# Fitting a nanobody to an archaeal VapC toxin

How does a binder cover greasy side chains without stranding the charges beside them? This site on an archaeal VapC family toxin, from a type II toxin-antitoxin system, poses that problem. Its mostly helical surface mixes leucine, valine and isoleucine with acidic and basic residues, and any polar group cut off from water needs a new partner.

Target sequence: MSKRKIEGIIDASTFYPLLKKVGKSAASLLTRLAILDLTKYELGNVIWKEHMLGLIDDWKNCIENWSKIIEEMQTYSIKIQHLKYVENIAIERNLTFYDASYIYVSEANNLKLITLDEDMLNKCKNSISLDKFLIEHP

Starting nanobody (VHH): EVQLVESGGGLVQPGGSLTLSCAASGSTSDIHIRAWYRQAPGKKRELVAGISPSGVTSYMDSVKGRFTISRDNAKNSVYLQMNSLRAEDTAVYYCAAIILVGGYRNYWGQGTLVTVSS

A model of the two together, with the target as the first chain:
Amino acid sequence: MSKRKIEGIIDASTFYPLLKKVGKSAASLLTRLAILDLTKYELGNVIWKEHMLGLIDDWKNCIENWSKIIEEMQTYSIKIQHLKYVENIAIERNLTFYDASYIYVSEANNLKLITLDEDMLNKCKNSISLDKFLIEHP
Amino acid sequence: EVQLVESGGGLVQPGGSLTLSCAASGSTSDIHIRAWYRQAPGKKRELVAGISPSGVTSYMDSVKGRFTISRDNAKNSVYLQMNSLRAEDTAVYYCAAIILVGGYRNYWGQGTLVTVSS
């Protein structure tokens, strides 16, 4: 599958609720977006937590469907040489290293960071809410 | 299914005002984003203004301060108040609706022509 032009990177706070809303018909939107390698672990943990709380009935079906979508998305990762830059963002902006990883990738690649997290929206100039992204990039 | 019908277009002098309306019918409870786009002859369709259910708005730079988007959920309608109109605002204006529930879908109206001319 050829790479598409990526319009933004989406964090787990936004990705998980969006996946639940759009379901199987997500590809036309989500293939325009990228995730971090970290995002897979975050989603797995959310699914586990929601299953333990009784909020989802069929975690296997969730993982199966979402894996097909994620397989088609571009994925970024933090490399060893990037650790000091991510740490600087975390310390300077008072964020977790995990949140700073999203900001680093967004800023280093000139990608919008699509997030519902107010801290991220306030602390990353490239950040944008999901709704504003949908309005501006239909 | 959602159907969108624009109205309120027409001929107006520079500096004048016009209000566009867009009524939605069909499965309107699923509509998330409402927006206005425009397309001038020989140009690409471009965002004019958009509004979310929570009232988050976005405007293109050239219309900020002149155009105002609003929505009336009870009437399933979205409006574009256009003030201080200029010749470059001449275009076909399209209403759009974005649905997220059950799948990402964009719906478009047929368009309404706005002509700004002396």

All structures and binding effects here are computed rather than measured. Residues are numbered sequentially along each chain, not by an antibody scheme.

At the start, the binder's CDR1 and CDR2 loops and framework meet the target's C-terminal stretch, from D131 to P138. CDR3 reaches target L18, K21, V22, L29 and L134. Each trial is compared with the parent, meaning the best design so far.

## 1. I51V and T57I

Would you expect I51V and T57I, both in CDR2, to loosen the binder's hold? No, the predicted hold tightens, and both are carried forward.

Binder V51 only grazes target I135, as the isoleucine does, and I57 gives up threonine's faint contact with target K132. The gains lie elsewhere: binder I33 now rests against target L134, and binder Y104 forms a main-chain hydrogen bond with target S25. The loops may settle differently, but neither replacement can be credited alone.

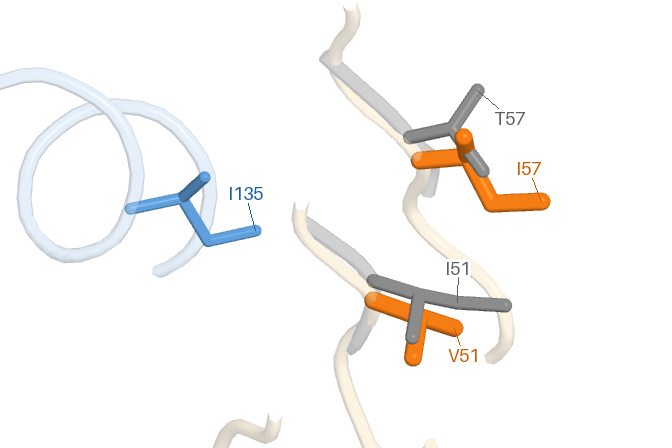
I51V and T57I are shown with target I135, with old side chains in gray, new ones in orange and the target in blue. In every panel, a dashed line is a polar contact in that particular model; the discussion ignores those that don't recur across predictions.

## 2. H32R and Y104F

Would you expect H32R in CDR1 and Y104F in CDR3 to help the binder engage? No, they are predicted to hinder it greatly, so the parent stays.

In the parent, binder H32 lies against target D131 and hydrogen-bonds to it. Binder Y104 bonds to the backbone of target S25 and covers A26, L29 and L134. The variant cannot be placed reliably, so the cost could come from exchanging a compact ring for flexible arginine, removing the tyrosine hydroxyl, or both.

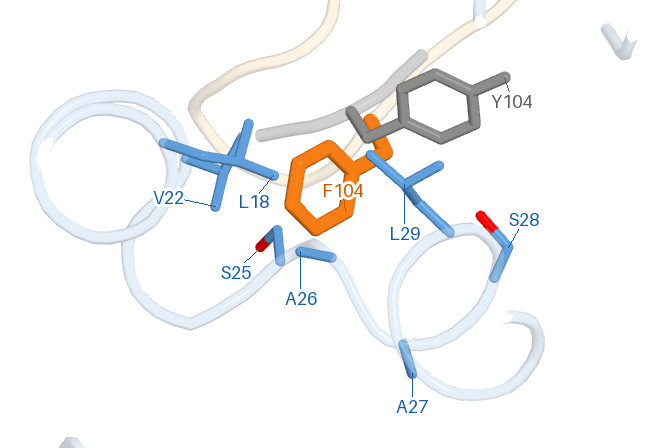
Y104F is overlaid on the parent's pose near target S25, A26 and L29.

## 3. I33Q

Does I33Q, in CDR1, help or harm binding? It harms predicted binding severely and is dropped.

Binder I33 nestles against target D131, L134 and I135, whereas the glutamine variant has no dependable pose. A polar amide is probably a poor substitute for hydrocarbon beside the target's leucine and isoleucine.

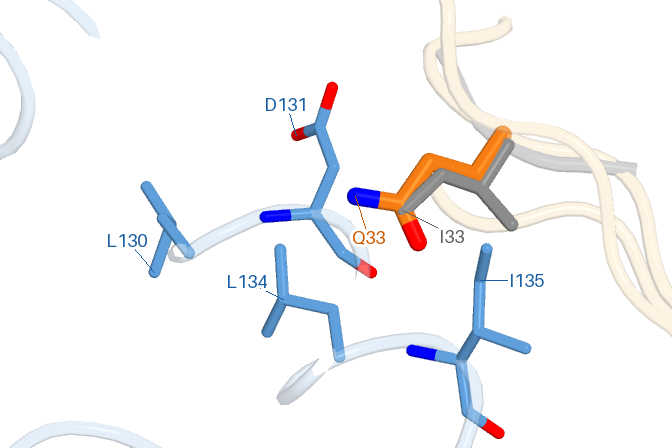
I33Q is overlaid on the parent's pose among target L130, D131, L134 and I135.

## 4. H32N

What does H32N do to binding strength? Predicted strength falls sharply, and histidine stays.

Here the binder's H32, a partner of target D131, changes alone, and no trustworthy pose results. Asparagine can also form hydrogen bonds, but it is shorter and has no ring. This suggests that histidine's reach and shape matter along with its polarity.

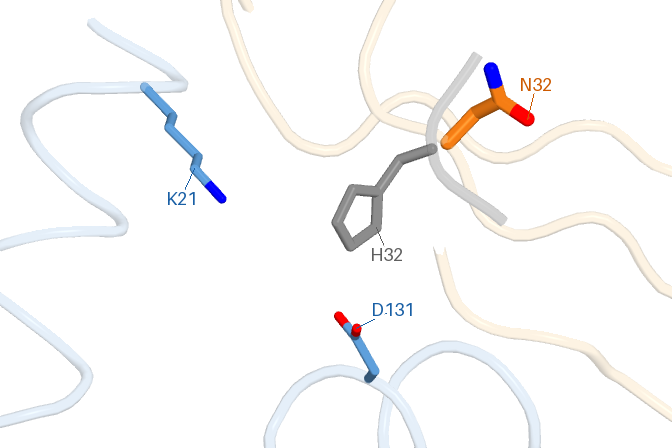
H32N is overlaid on the parent's pose with target K21 and D131.

## 5. I33F

Would you expect I33F to loosen the hold? Yes, the modelled hold loosens greatly, and isoleucine is kept.

Phenylalanine is nonpolar too, yet the variant finds no convincing position on the target. Its broad, rigid ring may not fit where binder I33 meets target D131, L134 and I135. Together with I33Q, this points to a need for both hydrophobicity and modest size.

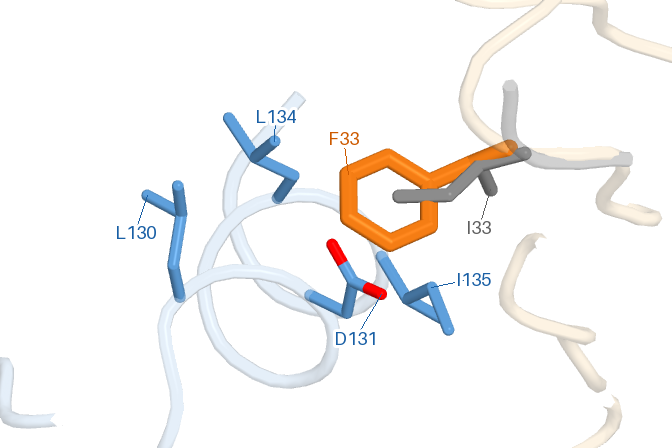
I33F is overlaid on the parent's pose beside target D131, L134 and I135.

## 6. G102Q

Should G102Q, in CDR3, help the binder engage? No, it is expected to hinder engagement and is set aside.

Binder G102 hydrogen-bonds to target K21, backbone to backbone. With glutamine, the binder's placement is uncertain. That bond needs no side chain, and glycine may suit the loop because it allows backbone angles that are costly for other residues.

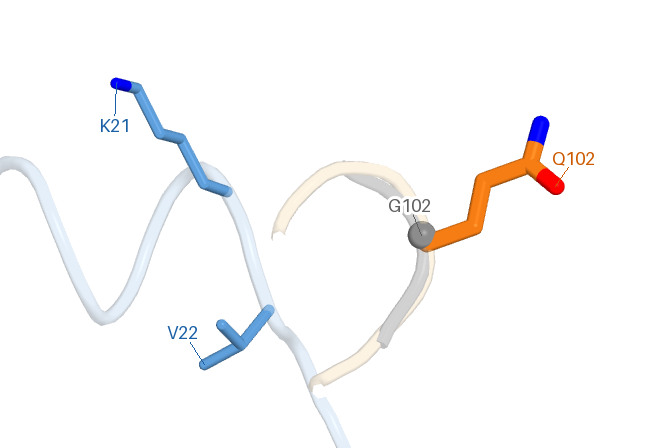
G102Q is shown with target K21 and V22.

## 7. G102L

Put plainly, does G102L help or harm? It does great harm to predicted binding, so glycine remains.

Leucine offers a greasy side chain where binder G102 meets the backbone of target K21, but no reliable pose emerges. Since polar and nonpolar replacements both lose, the likely trouble is added bulk or lost flexibility.

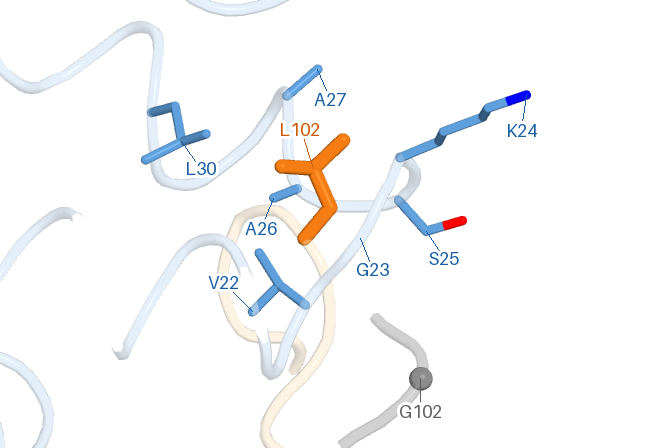
G102L is overlaid on the parent's pose near target V22, G23, K24 and S25.

## 8. S52R

How does S52R, in CDR2, affect binding strength? Computed strength drops steeply, and the parent stands.

The parent's S52 sits against target D131 and hydrogen-bonds to it. Arginine could in principle form a salt bridge with aspartate, but the variant has no credible pose. It is probably too long for a gap that serine already spans.

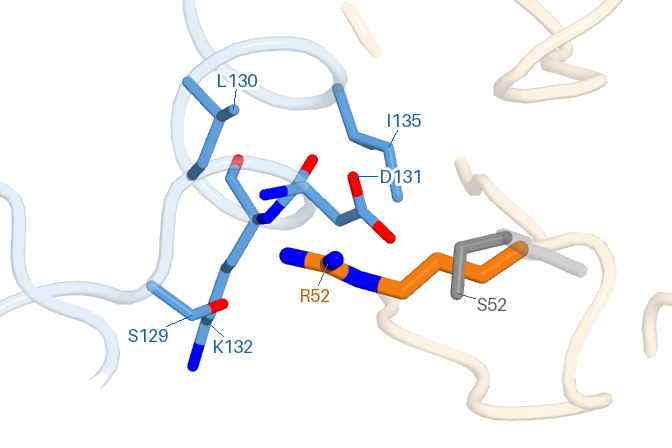
S52R is overlaid on the parent's pose near target S129, D131, K132 and I135.

## 9. P53I

Would you expect P53I, in CDR2, to loosen the hold? No, it tightens the predicted hold and joins the parent.

Binder P53 only brushes target D131, and I53 makes no lasting contact. Its neighbors do gain: binder S54 now hydrogen-bonds to D131, and binder V56 leans against the same residue. Removing proline's backbone constraint may let the loop close around the aspartate.

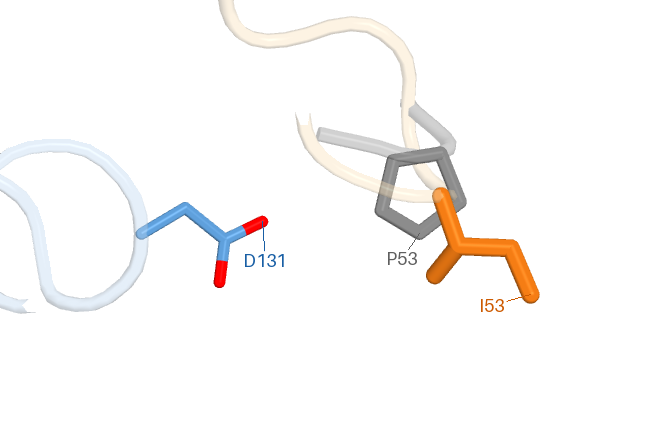
P53I is shown with target D131.

## 10. G102W and G103F

Would you expect G102W and G103F to help engagement? No, they are predicted to hinder it badly, and neither is kept.

These CDR3 glycines make main-chain hydrogen bonds with target K21 and V22, respectively. With large aromatic rings in their place, the binder cannot be positioned with confidence. Crowding or loop strain is plausible, though each replacement's share is unknown.

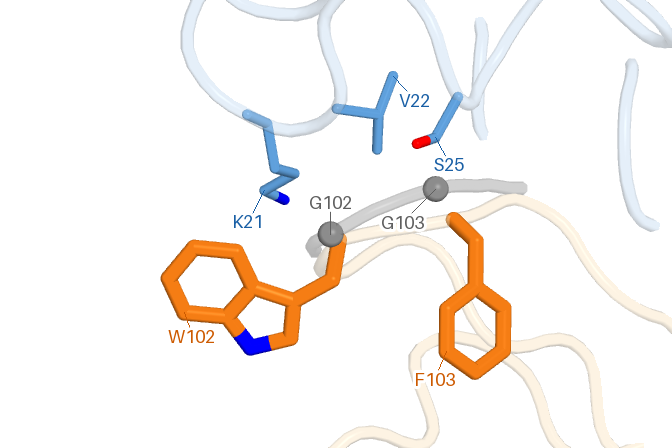
G102W and G103F are shown with target K21, V22 and S25.

## 11. G50R

Does G50R, in CDR2, help or harm? It harms modelled binding heavily and is discarded.

Binder G50 makes only glancing contact with target I135, and the arginine variant yields no clear pose. Little contact need not mean spare room: a long, charged side chain may intrude where binder I33 and L47 cover that target isoleucine.

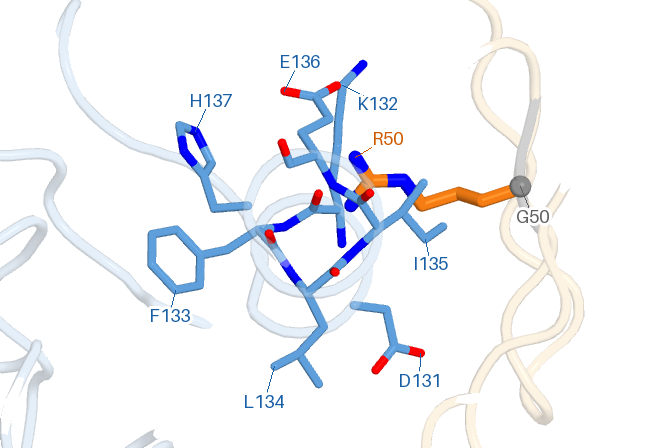
G50R is overlaid on the parent's pose beside target D131 through H137.

## 12. V56L

What is the impact of V56L, in CDR2? Predicted binding strength decreases greatly, so valine stays.

Binder V56 rests on target D131 and K132. The variant adopts a different pose, in which its L56 meets the target's L55 and I56, outside the original site. Leucine adds just one carbon and branches farther out, so the original fit may depend on valine's compact shape.

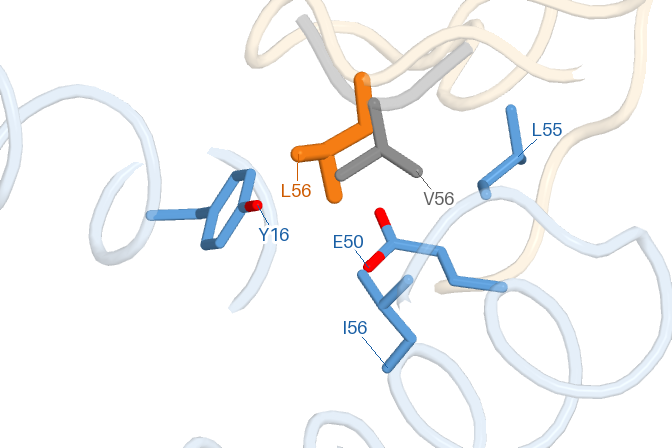
V56L is shown with target Y16, E50, L55 and I56, with the parent overlaid on the new pose.

## 13. N106V

Would you expect N106V, in CDR3, to loosen the hold? No, the predicted hold becomes far tighter, and this variant is the new parent.

Asparagine and valine alike only skim target P138, so the contacts do not explain the gain. A nonpolar, beta-branched residue might steady the base of CDR3, but that is conjecture.

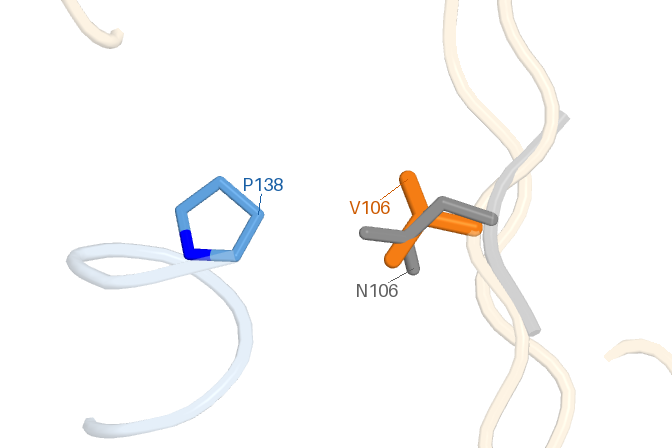
N106V is shown with target P138.

## 14. H32F and G102R

Should H32F and G102R help the binder engage? No, computed engagement is far poorer, and both are dropped.

Binder F32 lies against target D131 and L134 but cannot make histidine's hydrogen bond to D131. Binder R102 keeps the backbone bond to target K21, so a side chain here need not break it. The lost aspartate partner is a plausible cause, but arginine could also strain the loop, and the effects cannot be separated.

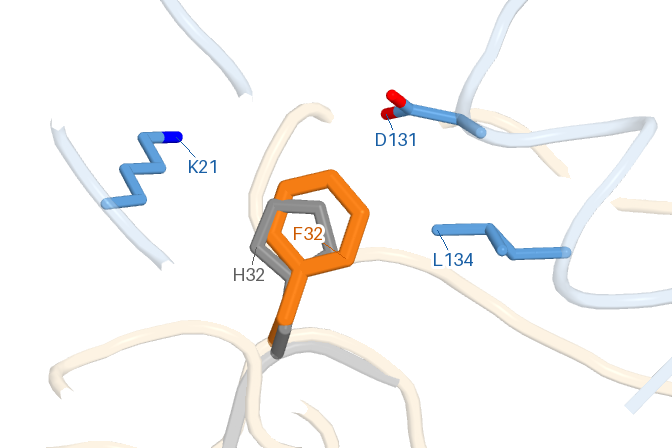
H32F is shown with target K21, D131 and L134.

## 15. G103K

Does G103K, in CDR3, help or harm? It harms predicted binding and is not retained.

Binder G103's main-chain bond with target V22 disappears, and lysine merely brushes V22 and S25. Binder Y104 gains contact with target L134, and its backbone still bonds to S25, though no longer to that residue's backbone. The loop seems to shift into a less favorable alignment.

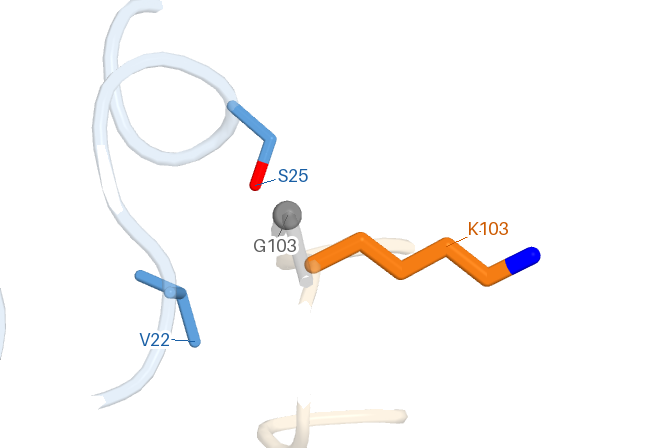
G103K is shown with target V22 and S25.

## 16. L100V

How does L100V, in CDR3, change binding strength? Predicted strength decreases, and leucine stays.

Binder L100 spans target L18, K21, V22 and L134, while V100 reaches only K21. Valine appears too short to bridge these helical stretches and cover their nonpolar side chains.

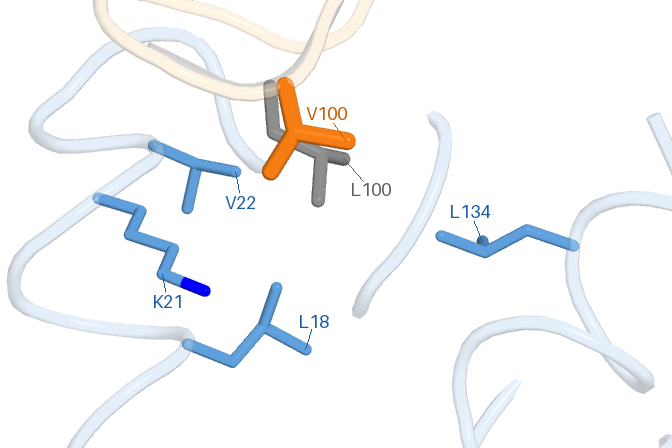
L100V is shown with target L18, K21, V22 and L134.

## Which design ranks best?

The variant from trial 13 ranks best, carrying I51V, P53I, T57I and N106V. It is predicted to bind far better than the start, with a confidently modelled interface.

Final sequence: EVQLVESGGGLVQPGGSLTLSCAASGSTSDIHIRAWYRQAPGKKRELVAGVSISGVISYMDSVKGRFTISRDNAKNSVYLQMNSLRAEDTAVYYCAAIILVGGYRVYWGQGTLVTVSS

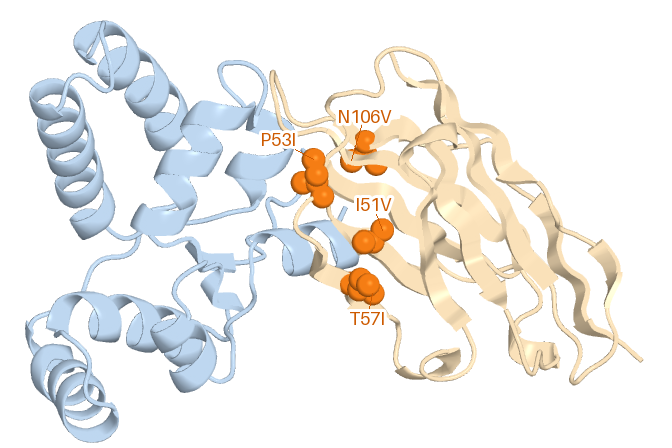
The final complex shows the target in pale blue and the binder in pale orange, with the side chains of I51V, P53I, T57I and N106V as orange spheres.

## What does this target want from a binder?

The predictions favor compact hydrogen-bonding partners around target D131, supplied by binder H32, S52 and S54, with V56 alongside. Binder S58 bonds to target E136, and framework Y37 to the backbone of target I135.

For the nonpolar surface, they favor well-sized aliphatic side chains: binder I33 against target L134 and I135, binder L47 against I135, and binder L100 reaching from target L18 and V22 to L134. Binder G102, G103 and Y104 pair their backbones with target K21, V22 and S25. Binder V51 with I57, as well as I53 and V106, are favored despite little direct contact, perhaps through loop shape.

The predictions argue against replacing the binder's glycines at 102 and 103, putting arginine at 50 or 52, or giving up histidine at 32. They also disfavor a polar or aromatic residue at 33, leucine at 56 and a shorter side chain at 100.